# Nanobody swaps at the surface of Rap1 GTPase-GDP dissociation stimulator 1

The target was Rap1 GTPase-GDP dissociation stimulator 1.

Target sequence: MDNLSDTLKKLKITAADRTEGSLEGCLDCLLQALAQNNAETSEKIQGSGILQLFANLLTPQASCTAKVADIIAEVAKNEFMRIPCVDAGLISPLVQLLNSKDQEVLLQTGRALGNICYDSRKYQDIGDTFTTFKEL

Starting nanobody: QVQLVESGGGLVQAGGSLRLSCAASGSISRIVAMGWYRQAPGKQRELVATIVGGFPPYYADSVKGRFTISRDNAKNTVYLQMNSLKPEDTAVYYCRHLDLDGNDLPDYWGQGTQVTVSS

Predicted starting complex, target first:
């Protein structure tokens, strides 16, 4: 029995159902799983397709926005997850959240963007990395 | 320890163009969210455009197709080219420099430059 797989299934249903309490609990479980084993949890998050749903949950008014940004920041610690985060369309909503007046949202959004951009920082002066990301 | 100086504001007729510049000095990180924000009288400050890392720039819907953000890393300067200006673009424009390299996220703002678009 894979408790993480059950959580990811529930999260897809809960995001569609808009039940905030159940959504929060699923997000907390993901954070705990990432803390225990980031690499395994990140790969399962990618395989589940849940990253695309995170783009929709990153809104200025949602109560879960900081937790979603925190999960993305933790996922992006894994260098192999950075391109998947970009492919899931997470950059645009995260950039919009840099306007947040909620300090926790700003903190987790900044962490998420910083971690996603880590390899881009290494290649910023080369230019070829930007062209590669742009073609996705 | 970053200082930001905006320039290029002024009075312009509707349909006109302006180019804003933001020169950064001090201890500048290599991974930074650089952006332009604006605040009209009596309104909240809003995001206009931002560049993060090597990713395509983000623009607010109200300025897409009219405004272009760009950067010159050699000069530590970010620009906002504003075309087809409208009276609703009238605001004080602020440059922002958010350092993403680390956990404390130092957040720097310029003093602002006035843009006034007359009909």
């Amino acid at each position: 029995m894979d408790n993480l797989s059950d959580t990811l299934k529930k999260l897809k249903i809960t995001a569609a159902d808009r039940t905030e309490g159940s959504l929060e609990g699923c997000l907390d479980c993901l954070l705990q799983a990432l803390a225990q084993n980031n690499a395994e949890t990140s790969e399962k998050i990618q395989g589940s397709g849940i990253l695309q749903l995170f783009a929709n949950l990153l809104t200025p008014q949602a109560s879960c926005t900081a937790k979603v940004a925190d999960i993305i920041a933790e996922v992006a610690k894994n260098e192999f997850m950075r391109i998947p985060c970009v492919d899931a369309g997470l950059i645009s909503p995260l950039v919009q959240l840099l306007n947040s007046k909620d300090q926790e949202v700003l903190l987790q959004t900044g962490r998420a963007l910083g971690n996603i951009c880590y390899d881009s920082r290494k290649y910023q002066d080369i230019g070829d990395t930007f062209t590669t990301f742009k073609e996705l | 320890q970053v200082q930001l100086v905006e320039s290029g504001g002024g009075l312009v007729q509707a349909g006109g163009s302006l180019r804003l510049s933001c020169a950064a000095s001090g201890s500048i990180s290599r991974i930074v969210a650089m952006g332009w924000y604006r605040q009209a009288p009596g309104k909240q400050r809003e995001l206009v455009a931002t560049i993060v890392g090597g990713f395509p720039p983000y623009y607010a819907d109200s300025v897409k197709g009219r405004f272009t953000i760009s950067r010159d890393n050699a000069k530590n300067t970010v620009y906002l080219q504003m075309n087809s200006l409208k009276p609703e673009d009238t605001a004080v424009y602020y440059c922002r420099h958010l350092d993403l390299d680390g956990n404390d996220l130092p957040d720097y703002w310029g003093q602002g430059t006035q843009v006034t678009v007359s009909s």

All structures and outcomes here came from computed models judged at the interface, not from measurements.

## CDR3 and the target's helices

Step 1 combined G53I, L98K, N103V and L105I in the binder, and predicted binding was far weaker. Originally, binder L98 had rested against the target's own L98, and binder L105 against target L107 and G110. Binder G53 and N103 had only grazed target S120 and L107, respectively. The variant could not be placed reliably, so its contacts were unknown. A charged lysine in a leucine-to-leucine contact was a plausible cause, but no swap could be singled out. The starting design remained the current lead.

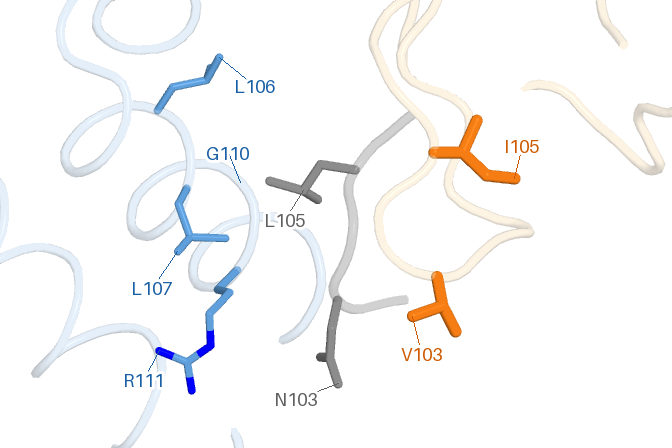
N103V and L105I are laid onto the earlier pose, with old side chains in gray, new ones in orange, and target L106, L107, G110 and R111 in blue. In every panel, a dashed line is a polar contact in that particular model; the text follows the consensus of the predictions, so the two can differ.

Step 2 tried R96P in the binder's CDR3 and ranked worse. The arginine had donated a hydrogen bond to the backbone of target L98, and with proline no dependable pose emerged. Proline cannot donate that bond and also restricts its own backbone, so the cost may have come from the lost bond, a distorted loop or both.

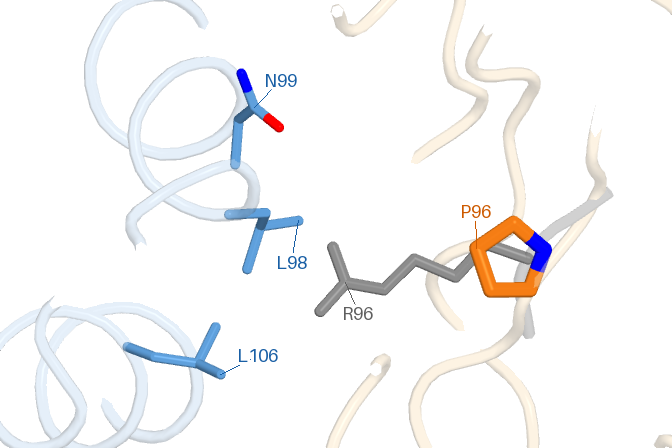
R96P is laid onto the earlier pose beside target L98, N99 and L106.

## The CDR2 edge

Step 3, P56K in the binder, left predicted binding about the same. Proline had lain against target F130, whereas lysine found no lasting partner. That contact apparently contributed little, and the swap was not kept.

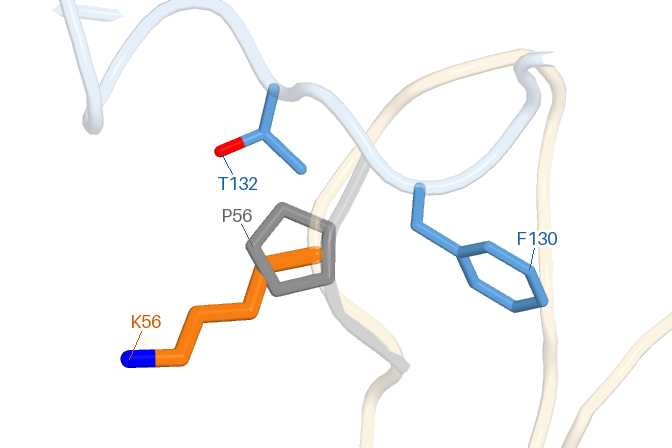
P56K is shown with target F130 and T132.

Step 4, G54R in the binder, was predicted to boost binding. Glycine had made a backbone hydrogen bond to target S120, while arginine reached target Y123. Elsewhere, binder V52 gained contact with target L113 and binder P56 with target F133, as binder T50 lost its hold on target V95. Arginine's long chain and flat end can lie against an aromatic ring, which may have helped in this pose, although the neighboring adjustments could have mattered as much. The G54R design became the current lead.

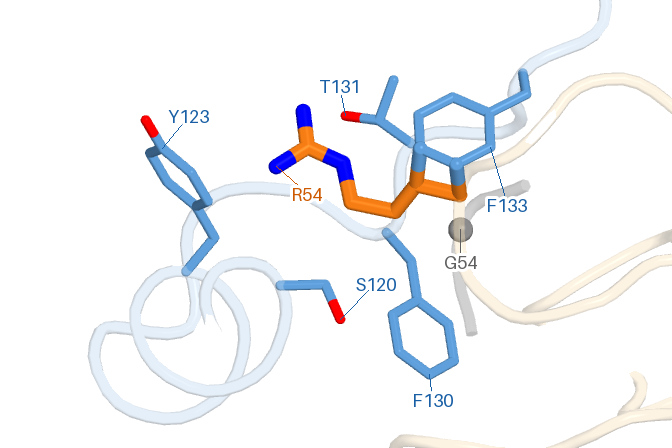
G54R is shown with target S120, Y123, F130 and F133.

## CDR3 along the target's L107 to Y118 stretch

Step 5 introduced L100K in the binder and was computed to be unfavorable. Leucine had covered target G110, but lysine lay against target Y118 in a shifted pose. Binder R30 also met Y118, binder V32 met target G114, and binder Y37 traded contact with target N99 for a hydrogen bond to the backbone of target L98. Binder F55 and P56 lost target I116 and F133, respectively. Glycine leaves a shallow hollow on a helix, and leucine probably suited that surface better than a charged side chain did.

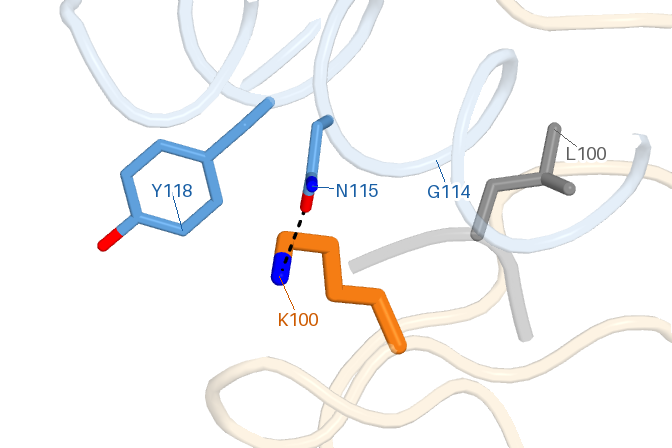
L100K is shown near target G114, N115 and Y118, with the old binder laid onto the new pose.

Step 6 brought I28L, D99L, L105V and D107S into the binder, and predicted binding was stronger. Of these positions, only 105 touched the target steadily before or after: valine kept leucine's contacts with target L107 and G110 and added R111. The pose shifted, bringing binder R30 against target Y118 and binder V32 against target L113 and G114. Binder Y37, F55 and P56 lost their respective contacts with target N99, I116 and F133.

The shorter valine may have let CDR3 settle more snugly on the helix. However, removing the aspartates also changed the loop's charge and perhaps its shape, so the credit belonged to the group. All four swaps joined G54R in the current lead.

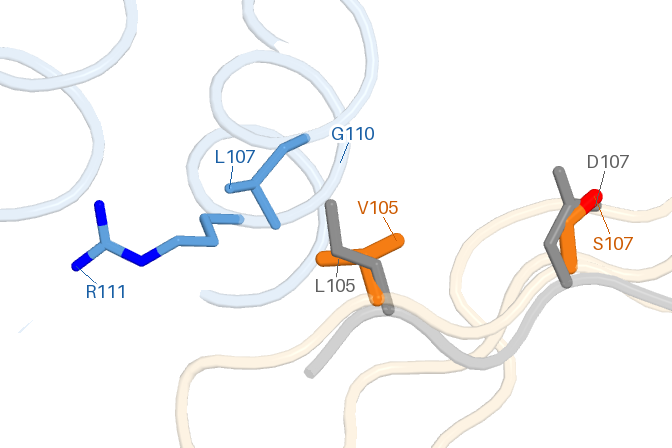
L105V and D107S are shown near target L107, G110 and R111, with the old binder laid onto the new pose.

## Contacts across the three binder loops

Step 7 made the binder swaps R30I, R54G, F55R and V105L, and ranked far worse. In the current lead, binder R30 leaned on target Y118, binder R54 now formed a salt bridge with target D119, and binder V105 sat on the helix around target G110. Binder F55 nestled among target V86, I91, C117 and F133. The variant had no trustworthy pose. Placing arginine in that nonpolar pocket seemed the likeliest problem, though the accompanying swaps could have contributed.

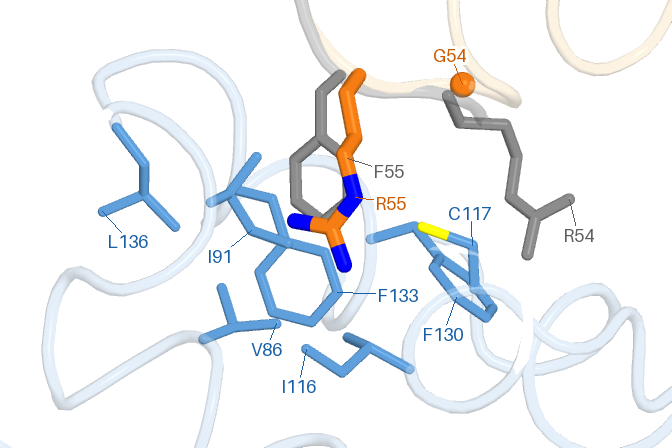
F55R and R54G are laid onto the earlier pose near target V86, I91, C117 and F133.

With R30E, V52T, Y58K and V105L in step 8, the binder was far less likely to bind, by the model. It adopted a different pose altogether. Binder residue 30 left target Y118 and only brushed V95 and Q96. Binder V52 had touched target V95 and L113, whereas threonine met target T129 and F130 and hydrogen-bonded to the T129 backbone. Binder Y58 had covered target V95 and Q96, whereas lysine bonded to the backbone of target D128. Binder residue 105 moved to target I91, Y123 and I126.

Making the side chains over target V95 more polar may have undermined the original arrangement. Whichever swaps were responsible, the new hydrogen bonds did not make up for the loss.

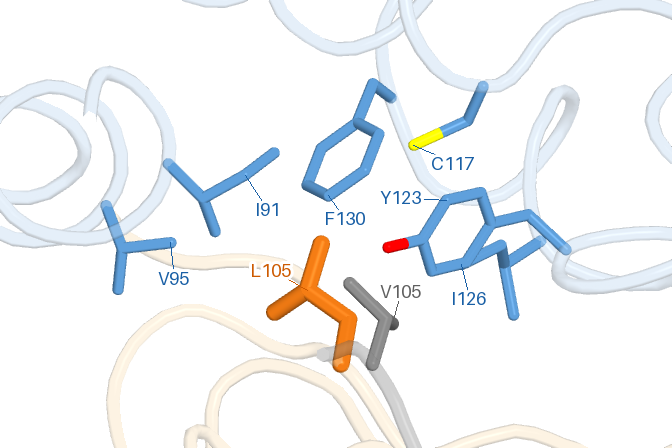
V105L is shown near target I91, Y123 and I126, with the old binder laid onto the new pose.

Step 9 combined R30K, R96T, L98V and L100E in the binder and was predicted to diminish binding greatly. Binder R96 had bonded to the backbone of target L98 and lain along target L106, while binder L100 had covered target R111 and G114. Binder R30 had touched target Y118, and binder L98 had only skimmed target L98 and G110. No reliable pose remained. Threonine was probably too short to replace arginine, and glutamate may have fitted the helix poorly despite the nearby positive charge of target R111, but these effects could not be separated.

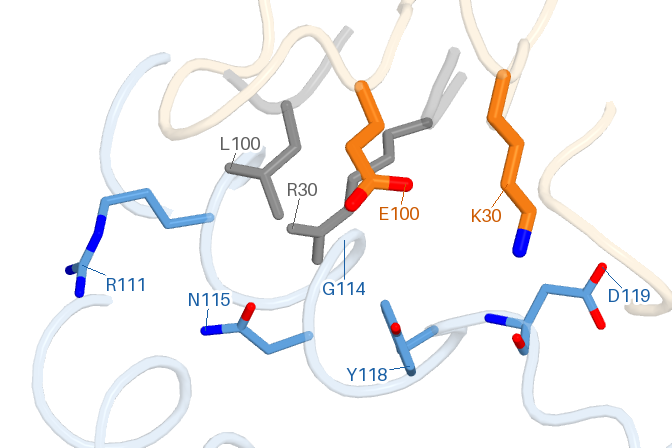
L100E and R30K are laid onto the earlier pose near target R111, G114 and Y118.

## The surfaces beneath CDR2 and CDR3

Step 10, T50F in the binder, was computed to be strongly unfavorable. Threonine had made only glancing contact with target V95 and L98, while phenylalanine pressed against that leucine. The pose shifted, binder F55 regained target I116, and binder R45 lost a backbone hydrogen bond to target K101. The ring may have acted as a wedge that displaced the framework, suggesting that light contact had not meant spare room.

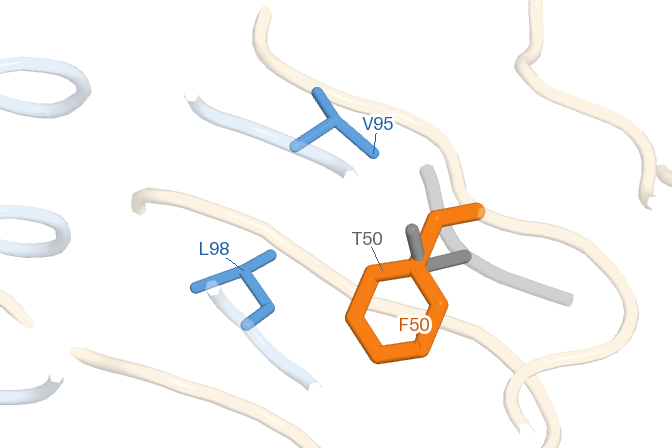
T50F is shown with target V95 and L98.

Step 11 tried V105Y in the binder, and predicted binding was much weaker. Tyrosine kept valine's contacts with target G110 and R111, left L107, reached G114 and hydrogen-bonded to N115. In the shifted pose, binder L98 settled against target G110, but binder L100 lost target R111 and G114. The large ring apparently took over its neighbor's surface while giving up part of its own.

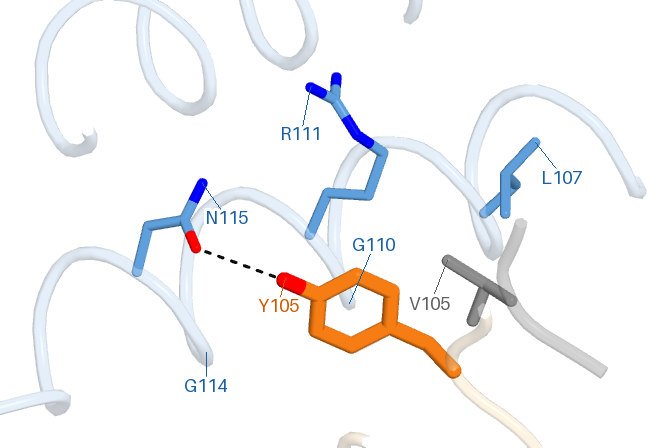
V105Y is shown with target L107, G110, R111, G114 and N115.

Step 12, F55P in the binder, ranked far worse. Phenylalanine had occupied the pocket of target V86, I91, C117 and F133, whereas proline made no persistent contact. As the pose shifted, binder I51 reached target F133 and binder R54 reached target V86. The binder's framework residues Y37, R45 and L47 lost their hydrogen bonds to target L98, K101 and N99, respectively. This single swap suggested that F55 anchored the wider interface, although proline could also have bent the loop.

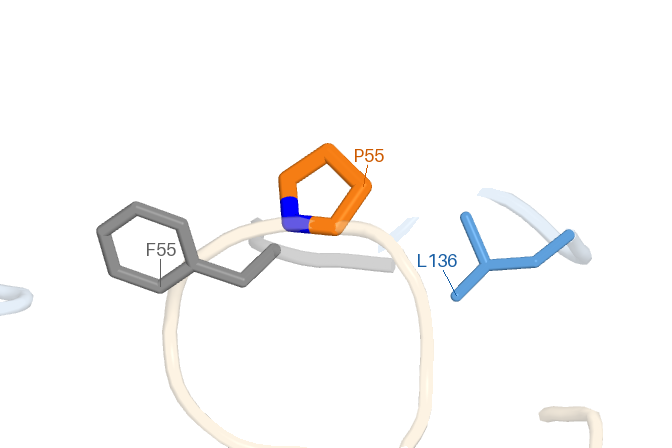
F55P is shown near target L136, with the old binder laid onto the new pose.

Step 13 brought together T50L, Y58W, L100R and V105L, leaving the nanobody far less likely to bind, by the model. Binder T50 and Y58 had been near target V95, and binder L100 and V105 had both touched target R111. The variant could not be positioned with confidence. Every swap added bulk, so crowding was plausible, as was repulsion between the new arginine and target R111, but the contacts could not settle the cause.

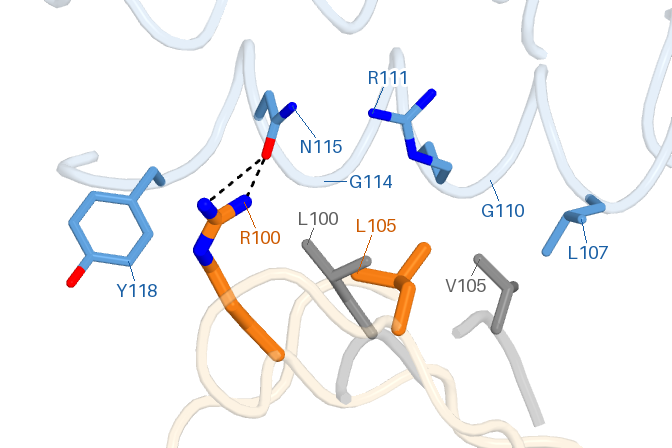
V105L and L100R are shown with target L107, G110, R111, G114 and Y118.

Step 14 applied R54G alone to the binder, and predicted binding was essentially unchanged. The salt bridge to target D119 disappeared, and glycine only brushed target Y123 and Q124. Arginine's benefit in step 4 therefore seemed to depend on the earlier sequence or pose. A salt bridge often adds little when water can satisfy both charges. The result also suggested that R54G alone had not caused the drop in step 7. The current lead kept R54.

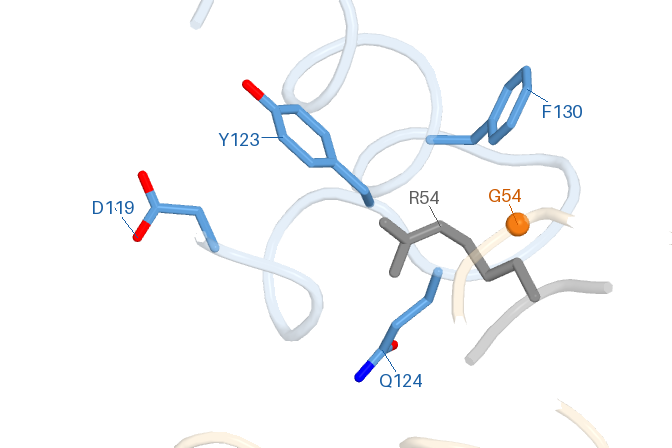
R54G is shown with target D119, Y123, Q124 and F130.

Step 15, V105N in the binder, was predicted to diminish binding sharply. Valine had rested on target L107, G110 and R111, but asparagine held no stable contact. The pose shifted, with binder L98 gaining target G110 and binder L100 losing target R111. Because asparagine is close to valine in size, polarity was the more likely problem. Together with the tyrosine result, this pointed to a site suited to a compact, nonpolar side chain.

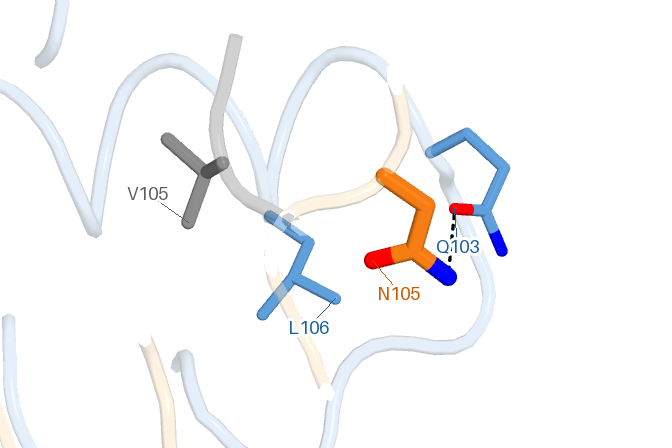
V105N is shown near target Q103 and L106, with the old binder laid onto the new pose.

## The interface as a whole

The best design overall came from step 6 and carried I28L, G54R, D99L, L105V and D107S. It ranked far better than the start, and its interface was predicted with confidence.

Final nanobody: QVQLVESGGGLVQAGGSLRLSCAASGSLSRIVAMGWYRQAPGKQRELVATIVGRFPPYYADSVKGRFTISRDNAKNTVYLQMNSLKPEDTAVYYCRHLLLDGNDVPSYWGQGTQVTVSS

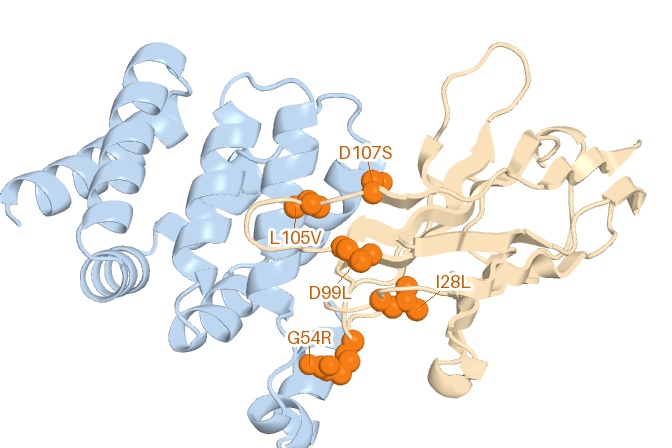
The final complex is shown with the target in pale blue, the binder in pale orange and the side chains that differ from the start as orange spheres.

The predictions favored a binder that laid well-fitted nonpolar side chains against the target's helices. In CDR2, that meant the aromatic F55 in the pocket of target V86, I91, C117 and F133, with binder V52 and Y58 around target V95. In CDR3, it meant leucine at 100 over target R111 and G114, and a compact aliphatic residue at 105 beside target L107 and G110. Binder R30 and V32 extended the contact to target Y118, L113 and G114. Support was most direct for binder positions 55, 100 and 105, each of which was swapped alone.

Among polar contacts, the predictions favored keeping binder R96, long enough to hydrogen-bond to the backbone of target L98. The best design also held framework hydrogen bonds from binder Y37, R45 and L47 to target L98, N99 and K101. Binder positions 54 and 56 were more forgiving in the settings tried.

The predictions disfavored proline at binder 55 or 96, a bulky ring at 50, lysine at 100, and tyrosine or asparagine at 105. Charged residues at binder 55, 58 and 98 appeared only in combinations that ranked far worse, so they remained suspect. Above all, the models favored preserving the nonpolar fit over gaining a hydrogen bond at its expense.